Biochemist: The target is a HicA family toxin from a type II toxin-antitoxin system of Halobacteria, and the binder is a 70-residue minibinder.

Target sequence: MTYADFSGREIVKALRSKRYRPIGRTGSHVKLRYEHPETDEVRIVTVPLTDANHISQDTYRSIAAQCGADDFDAWCTWIADNC

Starting design: MSKKKSDALEELVLDTEDLSQAQFRIVWDAIDESETADEIVSRMKARGNFSPAFLRAVRKTFDEAEAAEQ

Computed backbone of the complex, before any changes:
Amino acid sequence: MTYADFSGREIVKALRSKRYRPIGRTGSHVKLRYEHPETDEVRIVTVPLTDANHISQDTYRSIAAQCGADDFDAWCTWIADNC
Amino acid sequence: MSKKKSDALEELVLDTEDLSQAQFRIVWDAIDESETADEIVSRMKARGNFSPAFLRAVRKTFDEAEAAEQ
């Protein structure tokens, strides 16, 4: 069972390195937009800008799903490699 | 732009809670498109309205990160 412990800022940093662009902020959440370079696919991902101890595992899985990930373990490795 | 400079600018922008949505997008685009502080500030001025204090903070943050790389 994979356990994620990233801060919101670590997640944002990793996403920015992979073509996600911050497009807005509402409260403590940042919205990022990904646009696939060859298709019309667009993803919108919302990330809480809080410390890891204030982010539930269900929230991490929701963020991963918004990124289009169907393998949470792979998503966590991907974030860790790019934060 | 180096990861250290990019990371430092990211922290500044995320710490700045009073940016409008337009300002938020413009500063991030300027950071992503630029290699120097002059380029970042020039793009910000060309595309939006920013306080002189925030423009100075962007330049200072870039310059301090660059100096720390030595």

How does the binder sit?

Structural biologist: All structures and binding outcomes here are computed, and none has been tested experimentally. The binder's first helix sets acidic side chains against target R9, K13 and R16, while binder L14 rests on target R9 and L49. From the second helix, F24 covers target P22 through R25 and V30, W28 lies against target R16 and P22, and D29 and D32 pair with target arginines.

Biochemist: Does binding rise after the binder edits D15K/D32Q?

Structural biologist: No, predicted binding falls sharply. In the starting design, our reference, D15 forms a salt bridge with target R9, and D32 with target R16 and R21. The mutant has no reliable pose, plausibly because it withdraws negative charge from a basic surface.

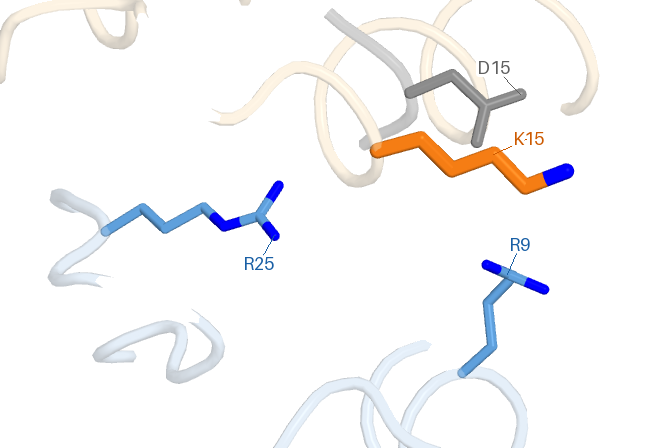
Binder edit D15K near target R9 and R25, with the old side chain gray, the new one orange and target residues blue. Only one of the repeated predictions is pictured each time, with dashes for its possible hydrogen bonds; the text follows the consensus of the predictions, so the two can differ.

Biochemist: Should D15G/T16N be avoided?

Structural biologist: Yes, computed binding drops steeply. Glycine gives up the charge facing target R9 and may loosen the helix end, beside T16's backbone hydrogen bond to target R25. The mutant cannot be placed confidently, so that is an inference.

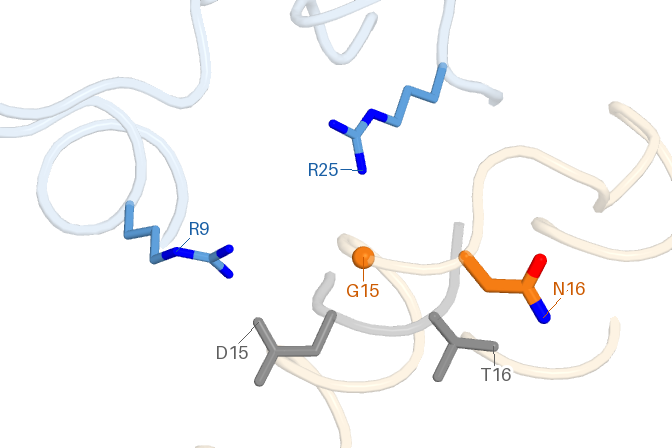
Binder edits D15G/T16N with target R9 and R25.

Biochemist: Is D15L/F24R expected to increase affinity?

Structural biologist: No, a large decrease is expected, and no dependable pose emerges. Leucine cannot pair with target R9, while arginine replaces the ring covering target P22 through R25 with a charge that this basic region may repel.

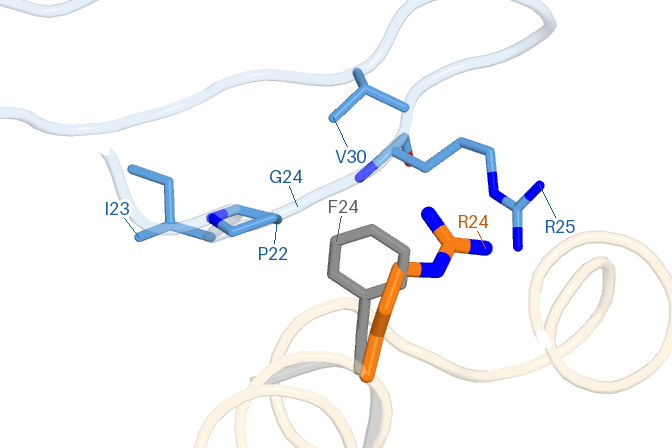
Binder edit F24R, laid onto the reference pose, with target P22 through R25 and V30.

Biochemist: Imagine the reference with only S6A/F24A changed. How would affinity compare?

Structural biologist: It is predicted to be much lower, with the placement uncertain. Alanine lacks both the hydroxyl that links S6 to target R16 and the broad face of F24. Either loss could contribute.

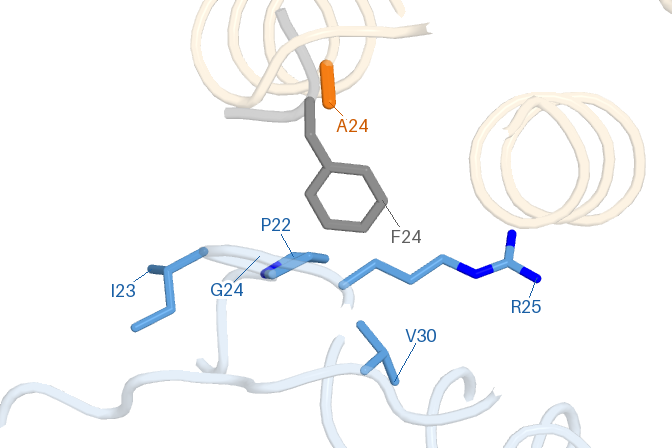
Binder edit F24A with target P22 through R25 and V30.

Biochemist: Characterise the binding outcome of E10K/F24V.

Structural biologist: Modelled binding is severely impaired. E10 lies against target K13 and pairs with target R16, so lysine probably meets repulsion, and valine may be too short to replace F24's ring. The new contacts are unresolved.

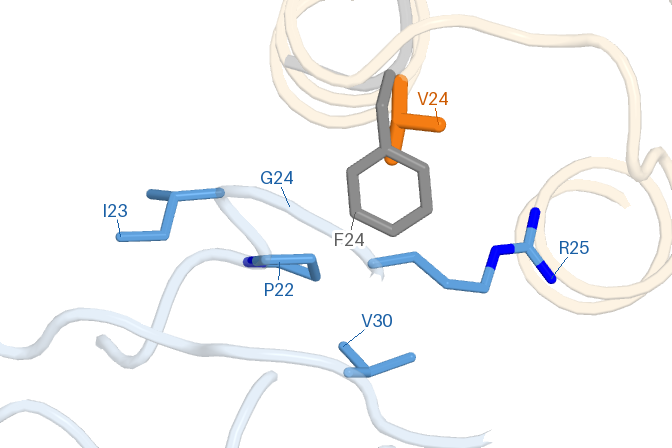
Binder edit F24V, superimposed on the reference pose, with target P22 through R25 and V30.

Biochemist: Determine whether binding rises after E11Q/I31L.

Structural biologist: No, it is predicted to fall. Glutamine keeps E11's size but lacks the charge for its salt bridge to target R9. I31 only grazes target R16, so I suspect the lost charge, though paired edits and an uncertain pose leave that open.

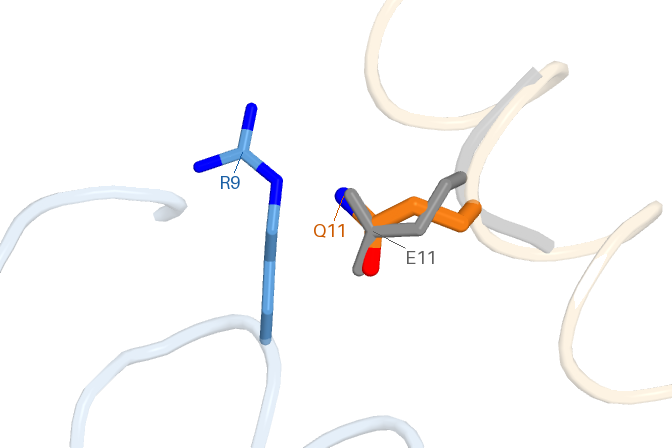
Binder edit E11Q with target R9.

Biochemist: Should we avoid L14K/W28I?

Structural biologist: Yes, predicted binding drops heavily, with no trustworthy pose. Lysine puts a positive charge where L14 nestles against target R9 and L49. Isoleucine removes the flat ring lying on target R16 and P22. Both could disrupt packing.

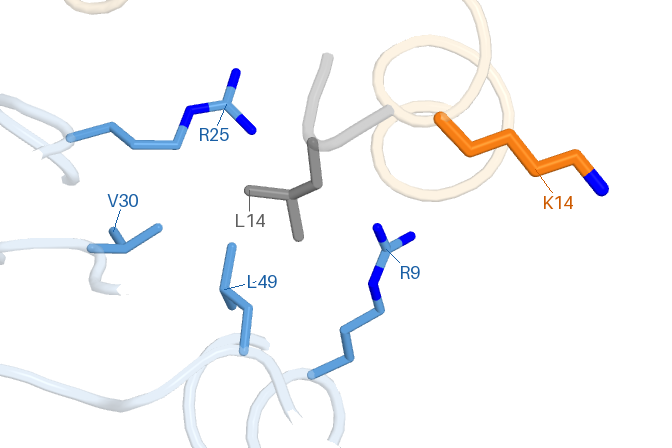
Binder edit L14K, laid onto the reference pose, with target R9, R25, V30 and L49.

Biochemist: Would you expect K3W/E11L to increase affinity?

Structural biologist: No, a large decrease is expected. K3 only brushes target K13 and C83, whereas E11 has a salt bridge to target R9 that leucine cannot make. Without a credible pose, the tryptophan's role is unclear.

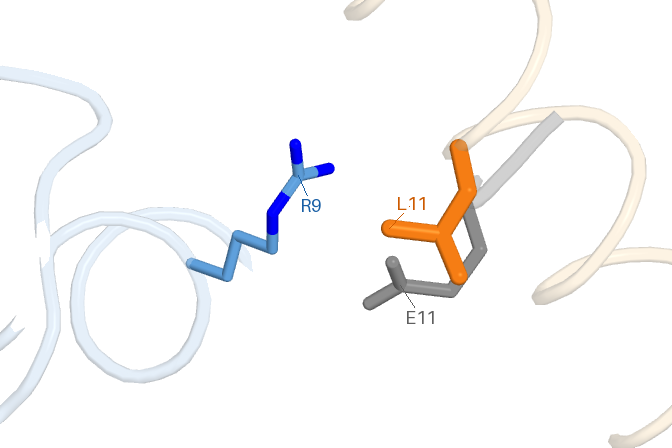
Binder edit E11L with target R9.

Biochemist: Suppose a mutant differs only by E11V/T16R. How does it compare?

Structural biologist: Its computed affinity is far lower, and its placement is unreliable. The acid facing target R9 disappears again. T16's hydrogen bond to target R25 involves backbone, but an arginine there could still be repelled. The starting design remains the reference.

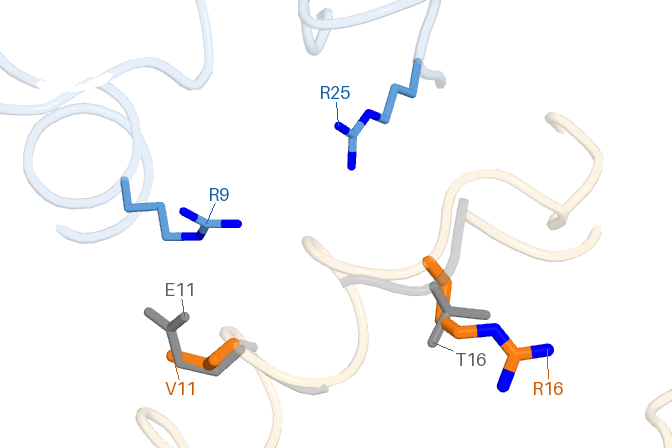
Binder edits E11V/T16R with target R9 and R25.

Biochemist: How would you characterise E11D/Q21N?

Structural biologist: Predicted binding is greatly improved, and both edits enter the reference. The shorter D11 keeps the salt bridge to target R9, adding a backbone hydrogen bond there and a bridge to target K13. Q21 scarcely met the target, but N21 rests on target G24 and hydrogen-bonds to the backbone of target R25.

Elsewhere, E10 gains packing against target R16, while S6 loses its hydrogen bond, D7 its packing on target K13, and F24 its contact with target I23. The shorter side chains seem to fit better, though neither can be credited alone.

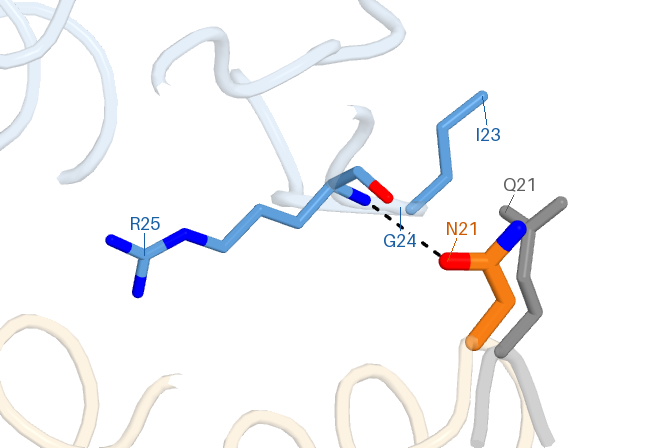
Binder edit Q21N with target I23, G24 and R25.

Biochemist: Does binding rise after S6D/E10T?

Structural biologist: Yes, modelled binding rises greatly, making this the reference. S6 had no stable contact left, whereas D6 forms a salt bridge with target R16. T10 trades glutamate's bridge and packing with that arginine for a hydrogen bond and stays against target K13, where D7 regains its packing. The edits may be complementary, with the acid moving one helical turn.

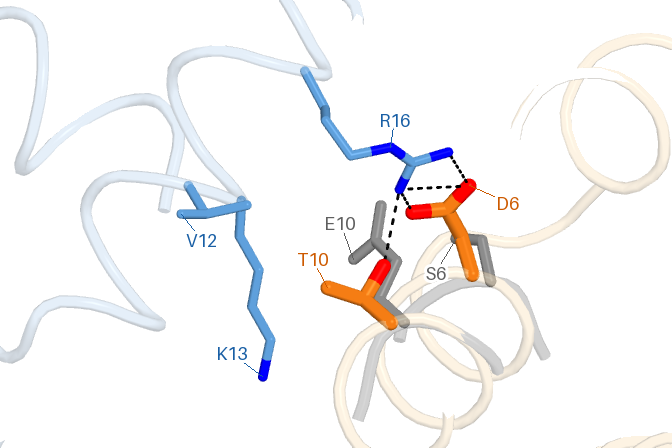
Binder edits S6D/E10T with target V12, K13 and R16.

Biochemist: Should T10W/R25W be avoided?

Structural biologist: Yes, predicted binding drops sharply, and no convincing pose remains. T10's hydroxyl, which bonds to target R16, is gone. So is binder R25, which lies against target I23 and hydrogen-bonds to its backbone. Tryptophan may be too bulky at either site.

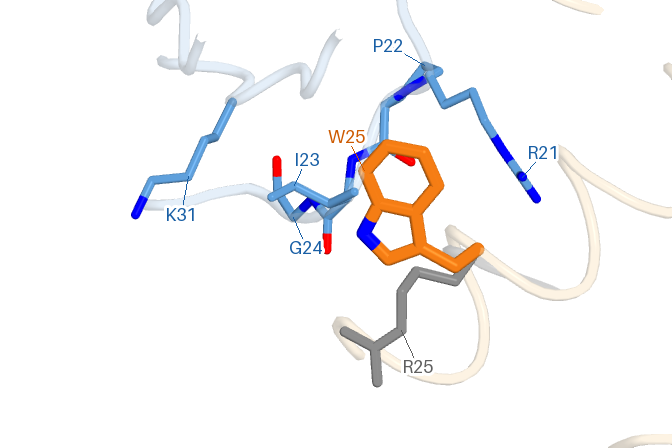
Binder edit R25W, overlaid on the reference pose, with target R21 through G24 and K31.

Biochemist: Is L14M/W28Y expected to raise affinity?

Structural biologist: No, a decrease is expected. M14 retains leucine's contacts with target V12, L49 and R25, but packs against target V30 instead of R9. Y28 covers target R16 and P22 as tryptophan did, and binder R25 loses its hydrogen bond to target I23. These modest shifts don't clearly explain the decline.

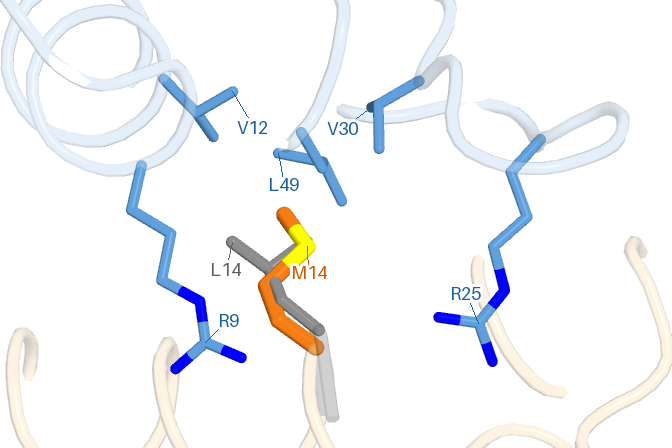
Binder edit L14M with target R9, V12, R25, V30 and L49.

Biochemist: Picture the reference with just D15P/F24L. How does affinity compare?

Structural biologist: It is predicted to be far lower, with no reliable placement. Proline removes the salt bridge to target R9 and may distort the helix. Leucine is hydrophobic, but may not cover the patch around target G24 as a flat ring does.

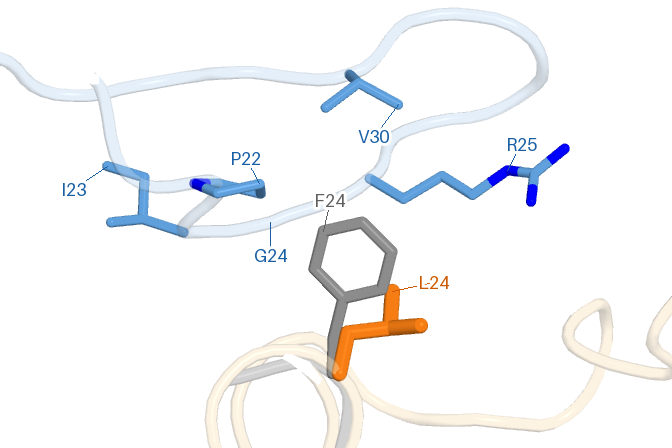
Binder edit F24L, laid onto the reference pose, with target P22 through R25 and V30.

Biochemist: Characterise the outcome of T10I/F24H.

Structural biologist: Computed binding is strongly impaired. I10 touches target K13 and R16 but lacks threonine's hydrogen bond. H24 keeps target I23 and G24 while losing target P22, R25 and V30, suggesting that a smaller, polar ring fits poorly. Binder L14 also loses target V12, and binder R25 lets go of target I23.

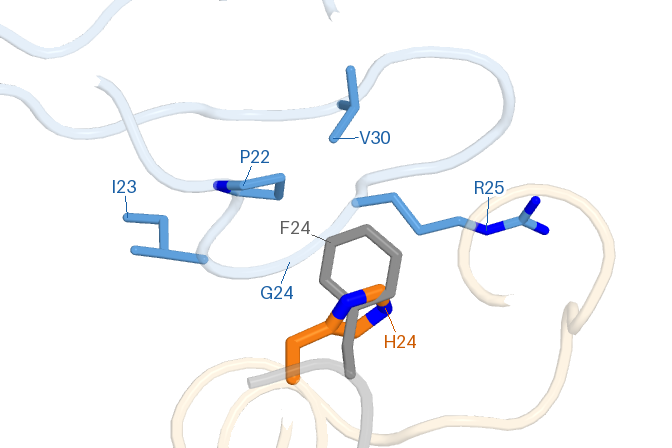
Binder edit F24H with target P22 through R25 and V30.

Biochemist: Determine whether binding rises after R25E/W28F.

Structural biologist: Yes, it is predicted to rise, and both edits are kept. Binder E25 gives up arginine's hydrogen bond to target I23 but still leans on that residue, and gains a salt bridge with target R21. F28 preserves the packing on target R16 and P22, while L14 loses target V12. The new charge pair is a plausible cause, though it is not isolated from the ring change.

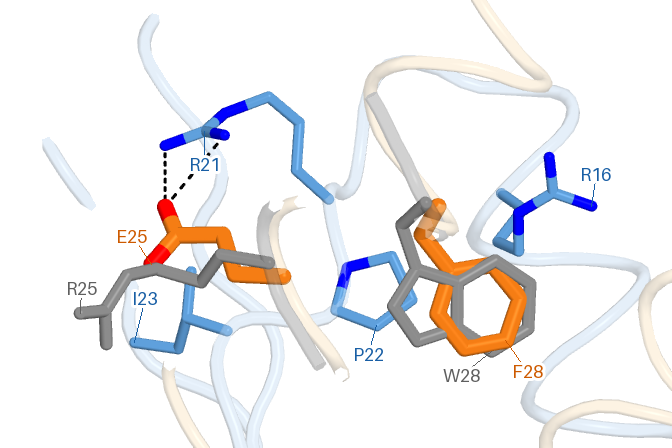
Binder edits R25E/W28F with target R16, R21, P22 and I23.

Biochemist: Which design comes out best overall?

Structural biologist: The one carrying S6D/E10T/E11D/Q21N/R25E/W28F. Its interface is modelled with confidence, and its predicted binding is far better than the starting design's.

Final sequence: MSKKKDDALTDLVLDTEDLSNAQFEIVFDAIDESETADEIVSRMKARGNFSPAFLRAVRKTFDEAEAAEQ

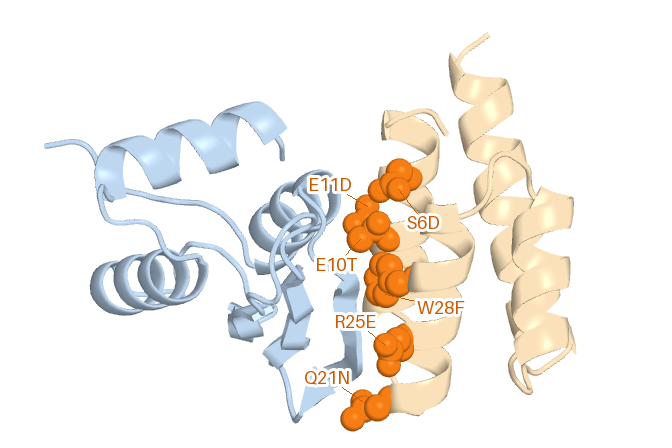
The whole final complex, with the target pale blue, the binder pale orange and side chains that differ from the start as orange spheres.

Biochemist: What does this target want from a binder?

Structural biologist: The predictions favor acidic side chains around a few hydrophobic anchors. Binder D11 and D15 meet target R9, with D11 also reaching target K13. Binder D6 and D32 meet target R16, and binder E25 and D29 meet target R21. The favored anchors are leucine at binder position 14, phenylalanine at 24 and an aromatic ring at 28, where phenylalanine is in the best design. Compact polar side chains complete the fit, with T10 bonding to target R16 and N21 to the backbone of target R25.

Every mutant changes a pair of residues, so rules for single positions are inferences. With that caution, the predictions argue against removing the acids at binder positions 11 and 15, replacing F24, or placing positive charge opposite the target's arginines and lysine.